The target was a regulatory protein from Pseudomonadota, or possibly one domain of it.

Target sequence: MRKLRRDFLVATADIDWIQASGNYVNLHVRGHDYPLRSTMAAIEARLDPAGFVRIHRSYLVNLGQVQAIEPIDSGDARVHLRDATVLPCSRSHLAGFRAHAGQGAVTPKTDPLMA

Starting nanobody, numbered sequentially along the chain: QVQLVESGGGLVQAGDSLRLSCAASGRTSSSFFMGWFRQALGKEREFVAVITWSIGITYYTDSVKGRFTISRDNAKNTVYLQMNSLKPEDTAVYYCARDGGDPVGNRRSEKDYKYWGQGTQVTVSS

This is the structural model for those sequences.
């Protein structure tokens, strides 16, 4: 597990999701945003891959915060978090996300994409 | 485009139950969500509950958890709010709301909802 505690004193386990924003990533922690100068690739490499997954070129999510995956007509999906946040999951990231969710068992058993 | 018609409001006593209905008409989508907001006199409108149509995922504001249940009837394009153990603090105009198709957001935020009903009054006397 990596800690991102340099300037923000934020443990990685407390991060709910991460969004790319220009030259920064925004760490969303219990409703608060903490900007960190980094790329999505760089921050992804610092995070525990068992706990965080890339769902979109602009989004990473904490698997412990995922409540459900909602497939949509395009083949993309919407990722529903426990705090009612909804994030996009691109079709290209969906297979990897589902594989991680199966290992961690953080999504509902009755995933519509498996029917 | 989309029209929302609420019904079921009224005057009840504390501890009573009440069921609100919201029928949606117009354009349909397989991937949408509908919810309830409420506005007490002199207060800002606040989130109450939401259901995602395709998968049935629900969220509630903390003050109603365990007392209110949101549900849907797919055949009727209707969402319901079952309100049990009503309290005077639940007195408000209740609005049905539906998304405008945006894929990203927070379902508790009014900004995620494009279509709104006219509201139905719920009054809970002590």
């Amino acid at each position: 597990m990596r800690k991102l505690r340099r300037d923000f004193l934020v443990a990685t386990a407390d991060i709910d999701w991460i969004q790319a924003s220009g030259n920064y990533v925004n760490l969303h922690v219990r409703g608060h945003d903490y900007p960190l100068r980094s790329t999505m690739a760089a921050i992804e490499a610092r995070l525990d891959p068992a706990g965080f997954v890339r769902i979109h070129r602009s989004y990473l999510v904490n698997l412990g915060q995922v409540q459900a995956i909602e497939p949509i007509d395009s083949g993309d999906a919407r990722v529903h978090l426990r705090d009612a946040t909804v994030l996009p999951c691109s079709r290209s990231h969906l297979a990897g996300f589902r594989a991680h969710a199966g290992q961690g068992a953080v999504t509902p058993k009755t995933d519509p994409l498996m029917a | 485009q989309v029209q929302l018609v609420e019904s079921g409001g009224g005057l009840v006593q504390a501890g009573d139950s009440l069921r609100l209905s919201c029928a949606a008409s117009g354009r349909t989508s397989s991937s949408f969500f509908m919810g309830w907001f409420r506005q007490a006199l002199g207060k800002e409108r606040e989130f109450v509950a939401v259901i995602t149509w395709s998968i049935g995922i629900t969220y509630y504001t903390d003050s109603v958890k365990g007392r209110f249940t949101i549900s849907r009837d797919n055949a009727k394009n209707t969402v319901y709010l079952q309100m049990n153990s009503l309290k005077p603090e639940d007195t408000a105009v209740y609005y049905c709301a539906r998304d405008g198709g945006d894929p990203v957001g927070n379902r508790r935020s009014e900004k995620d909802y494009k279509y709104w009903g006219q509201g139905t009054q719920v009054t809970v006397s002590s």

All structures and binding effects described here were computed, and would need to be confirmed by experiment.

The variant T52H+R107W was predicted to bind worse than its parent, the starting nanobody. In the binder's CDR2 loop, H52 kept threonine's contact with target H80 and added a hydrogen bond to target E70. In CDR3, tryptophan removed a positive charge near target R78 while preserving the main-chain hydrogen bond to target A84. These changes looked favorable, so the contacts did not explain the result.

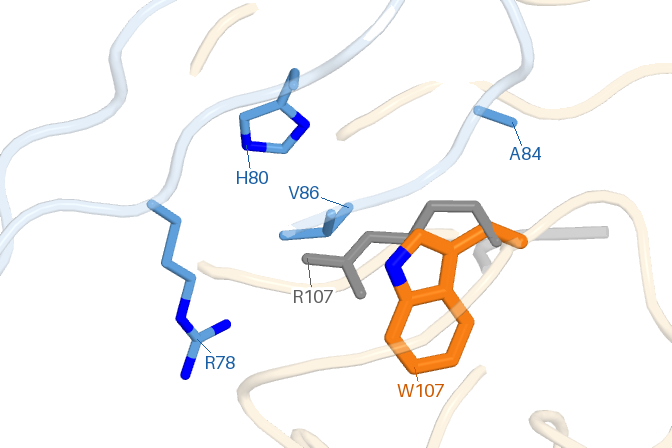
R107W beside target R78, H80, A84 and V86, with the old side chain gray, the new one orange and target residues blue. Here and below, any dashes link polar atoms that lie close in one sampled model; a bond that most other predictions lack is treated as absent in the text.

F32I+I57T was expected to reduce affinity greatly. In CDR1, I32 reached target V86, but neighboring binder S31 lost its hydrogen bond to target E70. In CDR2, the smaller, more polar T57 stayed against target Q67 and let go of A68. Either loss could have outweighed the new hydrophobic contact.

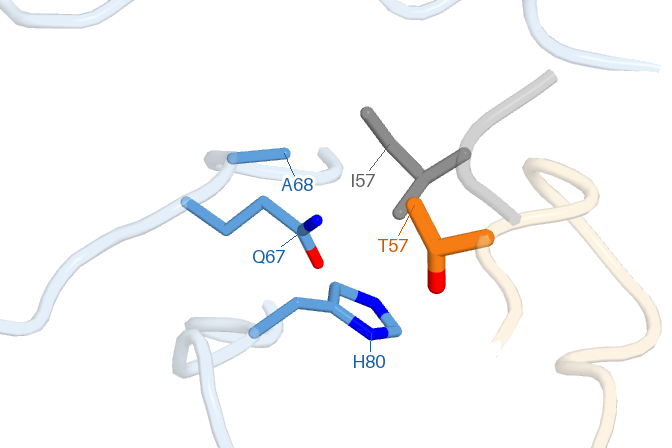
I57T with target Q67, A68 and H80.

With D102E+S109L, predicted binding improved, and this variant became the parent. Neither CDR3 residue had previously made a lasting contact with the target. L109 still made none, but E102 formed a backbone hydrogen bond to target R78. Binder D99 also gained a salt bridge to that arginine, and binder P103 settled against target P88. Binder R107 exchanged its proximity to target R78 for a hydrogen bond to target H80. The benefit may therefore have been indirect, through a loop arrangement better matched to the target's positive charge.

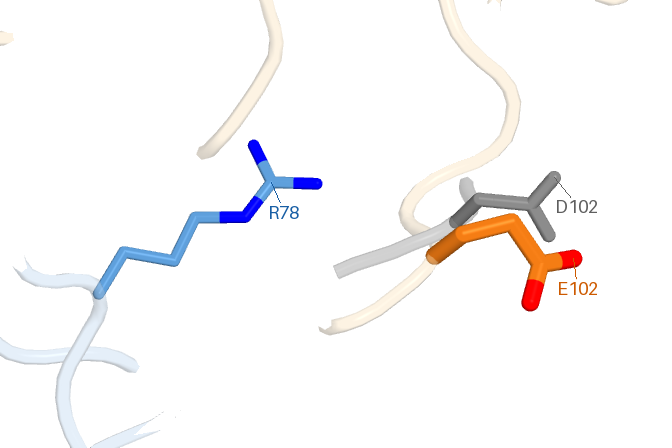
D102E with target R78.

S31R+R108Y sharply decreased predicted affinity. The small CDR1 serine had hydrogen-bonded to target E70, whereas R31 lay against target I72 and made a backbone hydrogen bond to target R78. The binder shifted position, and its E102 lost the bond to that arginine. Because Y108 in CDR3 retained contact with target A84, the bulky cation at position 31 was the more obvious suspect, although the tyrosine could not be cleared.

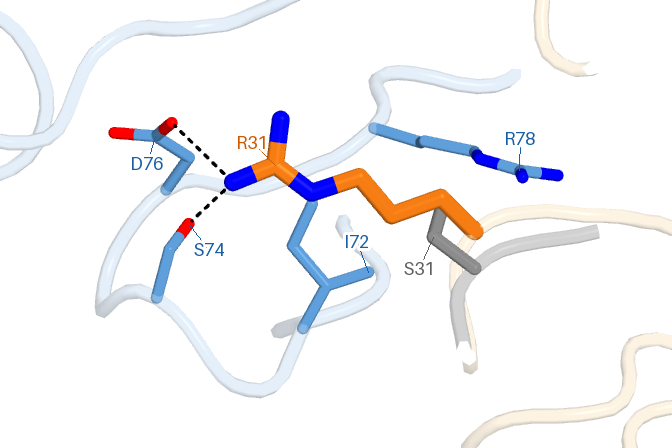
S31R with target I72, S74, D76 and R78, the old binder superimposed on the new pose.

S30H+P103W was predicted to bind much worse. In CDR1, H30 gave up only a glancing contact with target E70. In CDR3, W103 kept proline's contact with target P88 and extended onto target R78, which lost its salt bridge to binder D99. Binder T52 also left target H80. Replacing a compact, rigid proline with a large indole may have disturbed the loop around that charge pair.

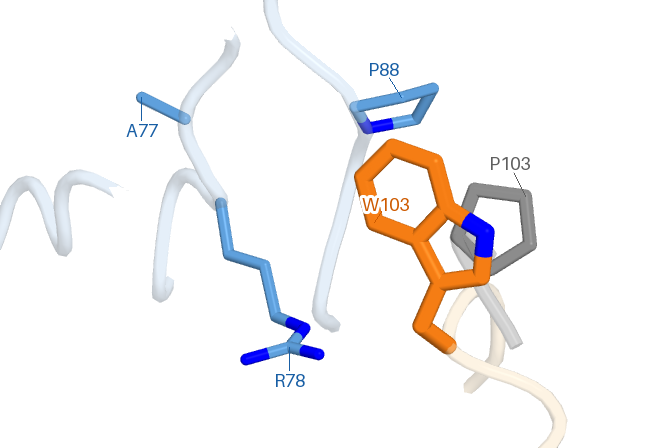
P103W with target A77, R78 and P88.

For F33N+R107Q, predicted binding was reduced. Q107 preserved the main-chain bond to target A84 and the packing against target A84 and V86, but lacked arginine's hydrogen bonds to target H80 and the L81 backbone. Binder E102 and P103 lost their contacts too, suggesting a wider loosening of CDR3. Position 33 in CDR1 only grazed the target with either side chain, though removing its aromatic ring may also have mattered.

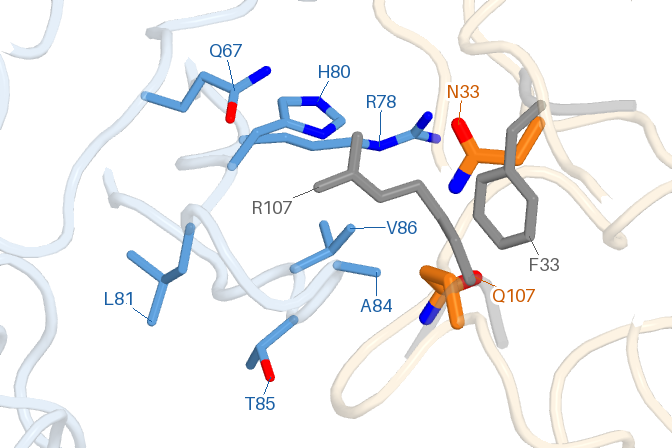
R107Q and F33N with target residues including R78, H80, L81, A84 and V86.

I57L+R107A was expected to enhance affinity, and both mutations were carried forward. L57 retained contact with target Q67 and also reached target H80, which binder I55 no longer touched. A107 shed all of arginine's side-chain interactions yet kept the main-chain bond to target A84, and binder N106 gained packing against target T85. The arginine side chain was apparently dispensable in this setting. Leucine's different branching may have compensated, but the two effects could not be separated.

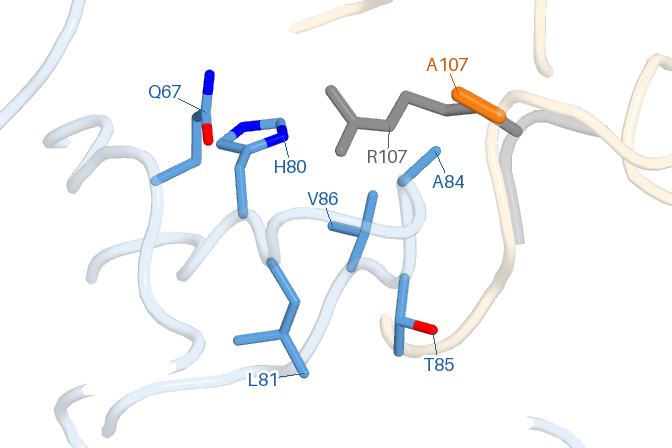
R107A with target Q67, H80, L81, A84, T85 and V86.

Predicted affinity decreased with Y59K+P103Y. In CDR2, binder Y59 had rested against target R82 and A84 while hydrogen-bonding to the backbone of target L81. K59 kept the A84 contact but bonded instead to target Q67 and the R82 backbone. A flexible lysine may have been a poor substitute for a ring that both packs and holds a hydroxyl in place. Y103 maintained contact with target P88, though without proline's constraint on the loop.

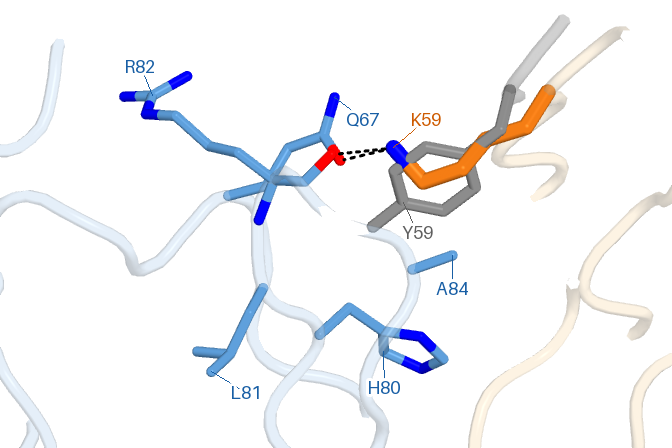
Binder Y59K with target Q67, H80, L81, R82 and A84.

S29K+Y59N was also predicted to bind worse. Position 29 in CDR1 stayed clear of the target before and after mutation. Binder N59 lost the hydrogen bond to target L81 and only brushed target R82 and A84. Asparagine can donate hydrogen bonds, but it was probably too short to do so here.

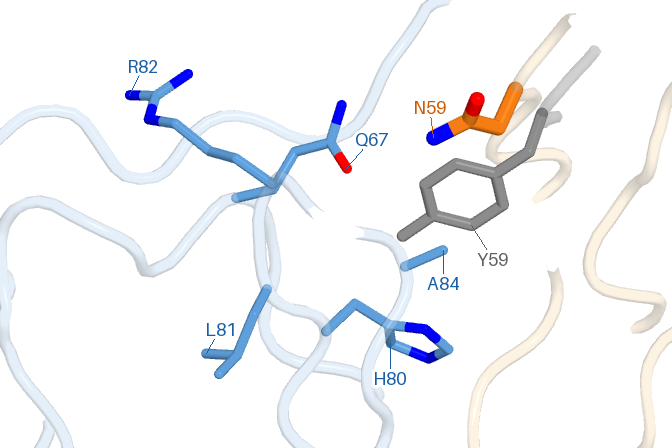
Binder Y59N with target Q67, H80, L81, R82 and A84.

F32L+Y59L brought a large decrease in predicted affinity. Binder L59 had no hydroxyl to offer target L81 and made only marginal contact with target A84. L32 packed against target R78 and V86, but the binder moved, breaking the bonds from its S31 to target E70 and from its D99 to target R78. As with F32I, closer packing at position 32 accompanied the loss of polar contact elsewhere.

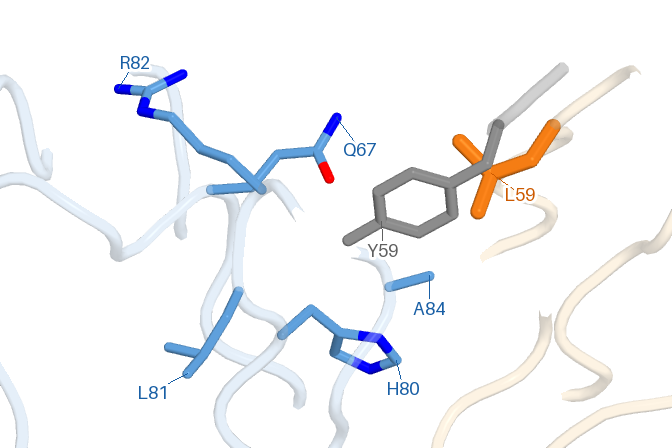
Binder Y59L with target Q67, H80, L81, R82 and A84.

T52N+A107R was predicted to bind better and became the parent. N52 traded threonine's packing against target H80 for a hydrogen bond to target E70, whose carboxylate suits an amide donor. Binder F33 now covered target H80, and binder L57 gained contact with target A68. The restored R107 kept its main-chain bond but again lay near the like charge of target R78, while binder D99 lost its salt bridge and binder P103 its packing. The gains around CDR2 plausibly outweighed these costs, though neither mutation was tested alone.

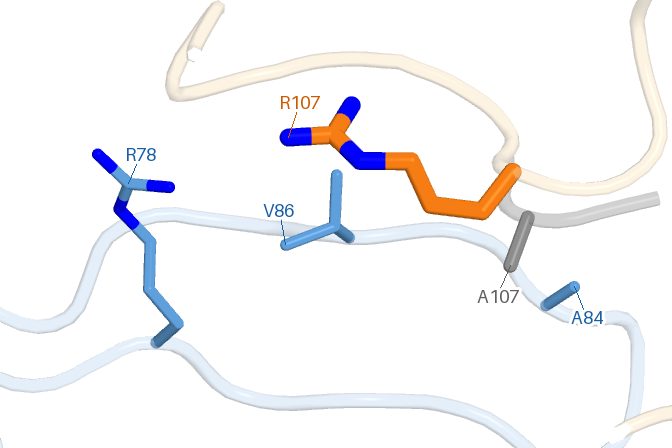
A107R with target R78, A84 and V86.

S30G+L57I left predicted binding essentially unchanged. G30 lost only a faint contact with target D73. I57 stayed against target A68 and H80 while releasing Q67, and binder S31 gained a hydrogen bond to target R78. Either branched hydrophobic residue seemed acceptable at position 57 in this background, and the parent was retained.

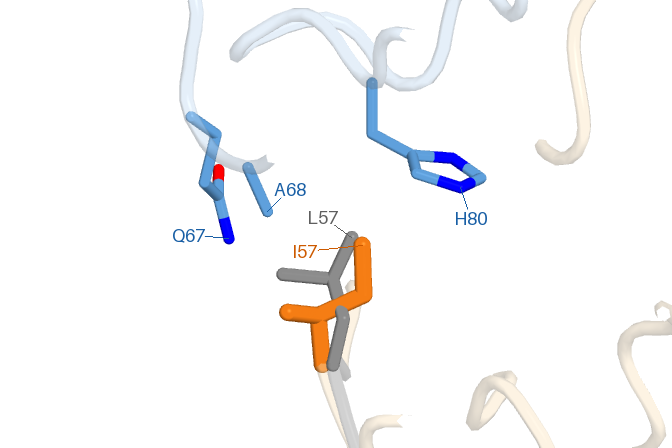
L57I with target Q67, A68 and H80.

G101E+R107D was expected to reduce affinity substantially. Acidic residues might seem natural partners for target R78, but neither formed a salt bridge with it. E101 lost the backbone hydrogen bond that glycine had made to that arginine, while D107 kept the main-chain bond to target A84. Binder V104 slid from target P88 to L87, and binder F33 left target H80. The shape of CDR3 may have depended on glycine's conformational freedom.

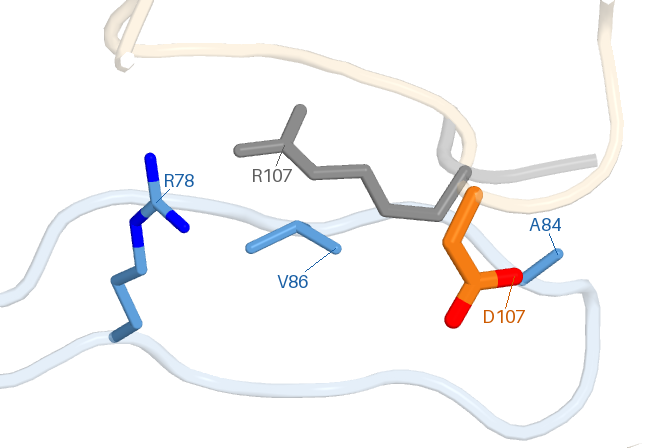
R107D with target R78, A84 and V86.

With P103Y+R108Y, predicted binding was greatly reduced. Y103 lay against target I72 and R78, where proline had made only light contacts, and Y108 added target D83 to its contact with A84. Meanwhile, binder N106 lost its packing against target A84 and T85, and binder L57 left target A68. The larger rings may have gained surface at the expense of the existing fit.

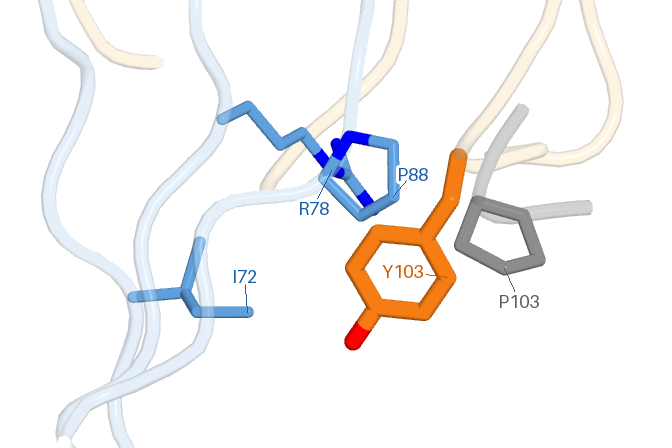
P103Y with target I72, R78 and P88.

S29F+L57I was predicted to bind about as well as the parent, which was kept. F29, like serine, did not engage the target. This time I57 held target Q67 and released A68 and H80, again suggesting some latitude in how position 57 packed.

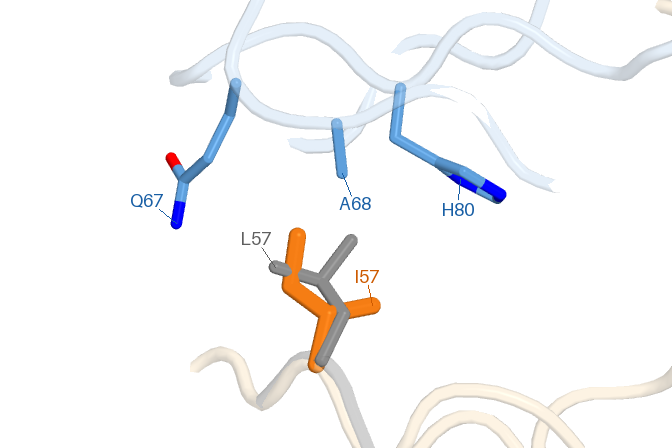
L57I beside target Q67, A68 and H80.

Predicted affinity fell steeply with I55V+N106Q. In CDR2, V55 remained against target E70 and also reached target P112, but binder N52 lost its hydrogen bond to the glutamate. In CDR3, Q106 lost asparagine's bond to the backbone of target D83 and only skimmed target A84 and T85. Glutamine carries the same amide one methylene farther out, so a mismatch in reach was plausible, alongside the disturbance in CDR2.

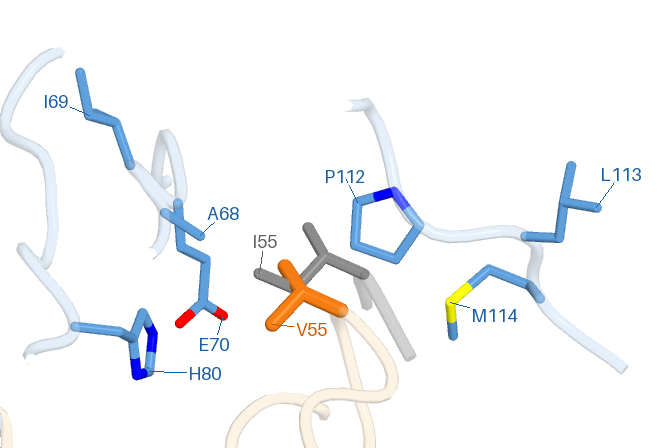
I55V with target residues including A68, E70, H80 and P112.

F33S+N52S was predicted to bind worse. S33 gave up phenylalanine's packing against target H80, and S52 no longer hydrogen-bonded to target E70. Both serines were probably too short to maintain these contacts, which had appeared together in the parent.

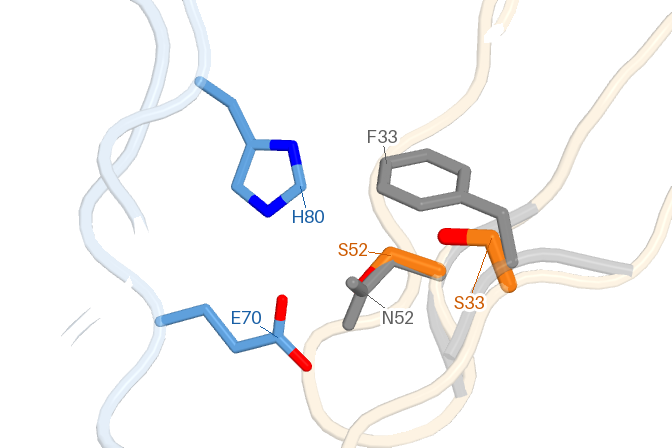
N52S and F33S with target E70 and H80, the old binder superimposed on the new pose.

N106H+R107L was expected to reduce affinity markedly. H106 reproduced asparagine's contacts with target D83, A84 and T85, and L107 kept the main-chain bond to target A84 while adding contact with target V86. The local contacts thus offered no explanation. Losses farther away may have contributed, as binder G101 no longer bonded to target R78 and binder L57 left target A68.

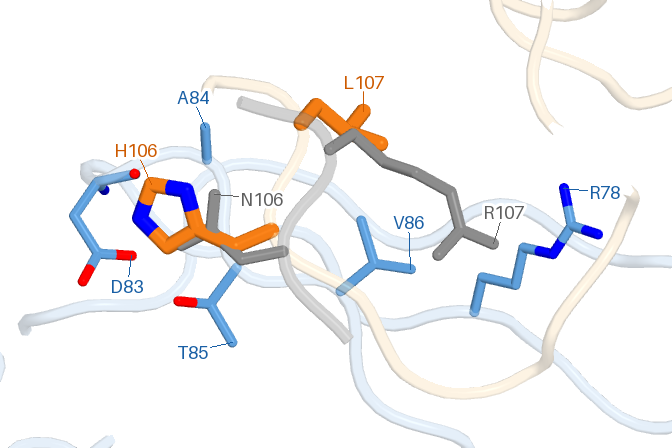
N106H and R107L with target R78, D83, A84, T85 and V86.

The best design overall carried T52N+I57L+D102E+S109L, with position 107 returned to its original arginine. It was predicted to bind far better than the starting nanobody, and its interface was modelled with confidence.

Final sequence: QVQLVESGGGLVQAGDSLRLSCAASGRTSSSFFMGWFRQALGKEREFVAVINWSIGLTYYTDSVKGRFTISRDNAKNTVYLQMNSLKPEDTAVYYCARDGGEPVGNRRLEKDYKYWGQGTQVTVSS

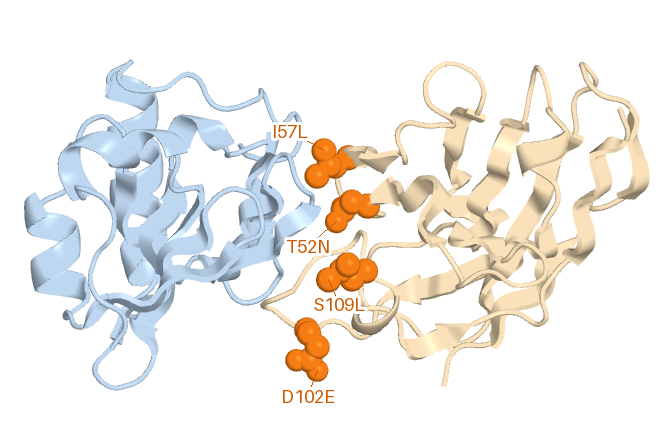
The final complex, with the target pale blue, the binder pale orange and side chains that differ from the start shown as orange spheres.

Taken together, the predictions favored a binder that met the target's strands with well-placed hydrogen bonds and moderate packing. Target E70 was best served by small, neutral donors at binder S31, N52 and S54, with binder I55 alongside. The patch formed by target Q67, A68 and H80 suited an aromatic residue at binder position 33 and leucine or isoleucine at 57. At binder position 59, tyrosine combined packing against target A84 with a bond to the L81 backbone, and variants carrying lysine, asparagine or leucine were all predicted to bind worse.

In CDR3, the predictions favored keeping the backbone hydrogen bonds from binder G101, G105 and R107 to target R78, V86 and A84, respectively. Binder V104 supplied a compact hydrophobic contact with the target's Y59 and P88, binder N106 a short amide for the backbone of target D83, and binder R108 packing against target A84. Position 107 kept its main-chain bond with every side chain tried, although only alanine and arginine appeared in improved variants.

The predictions disfavored variants with large aromatic rings at binder positions 103 or 108, arginine at 31, replacements for F32, F33 or N106, or acids at both 101 and 107. Because mutations always came in pairs, these preferences remained inferences. Added contact alone was a poor guide, since it often came at the cost of interactions already in place.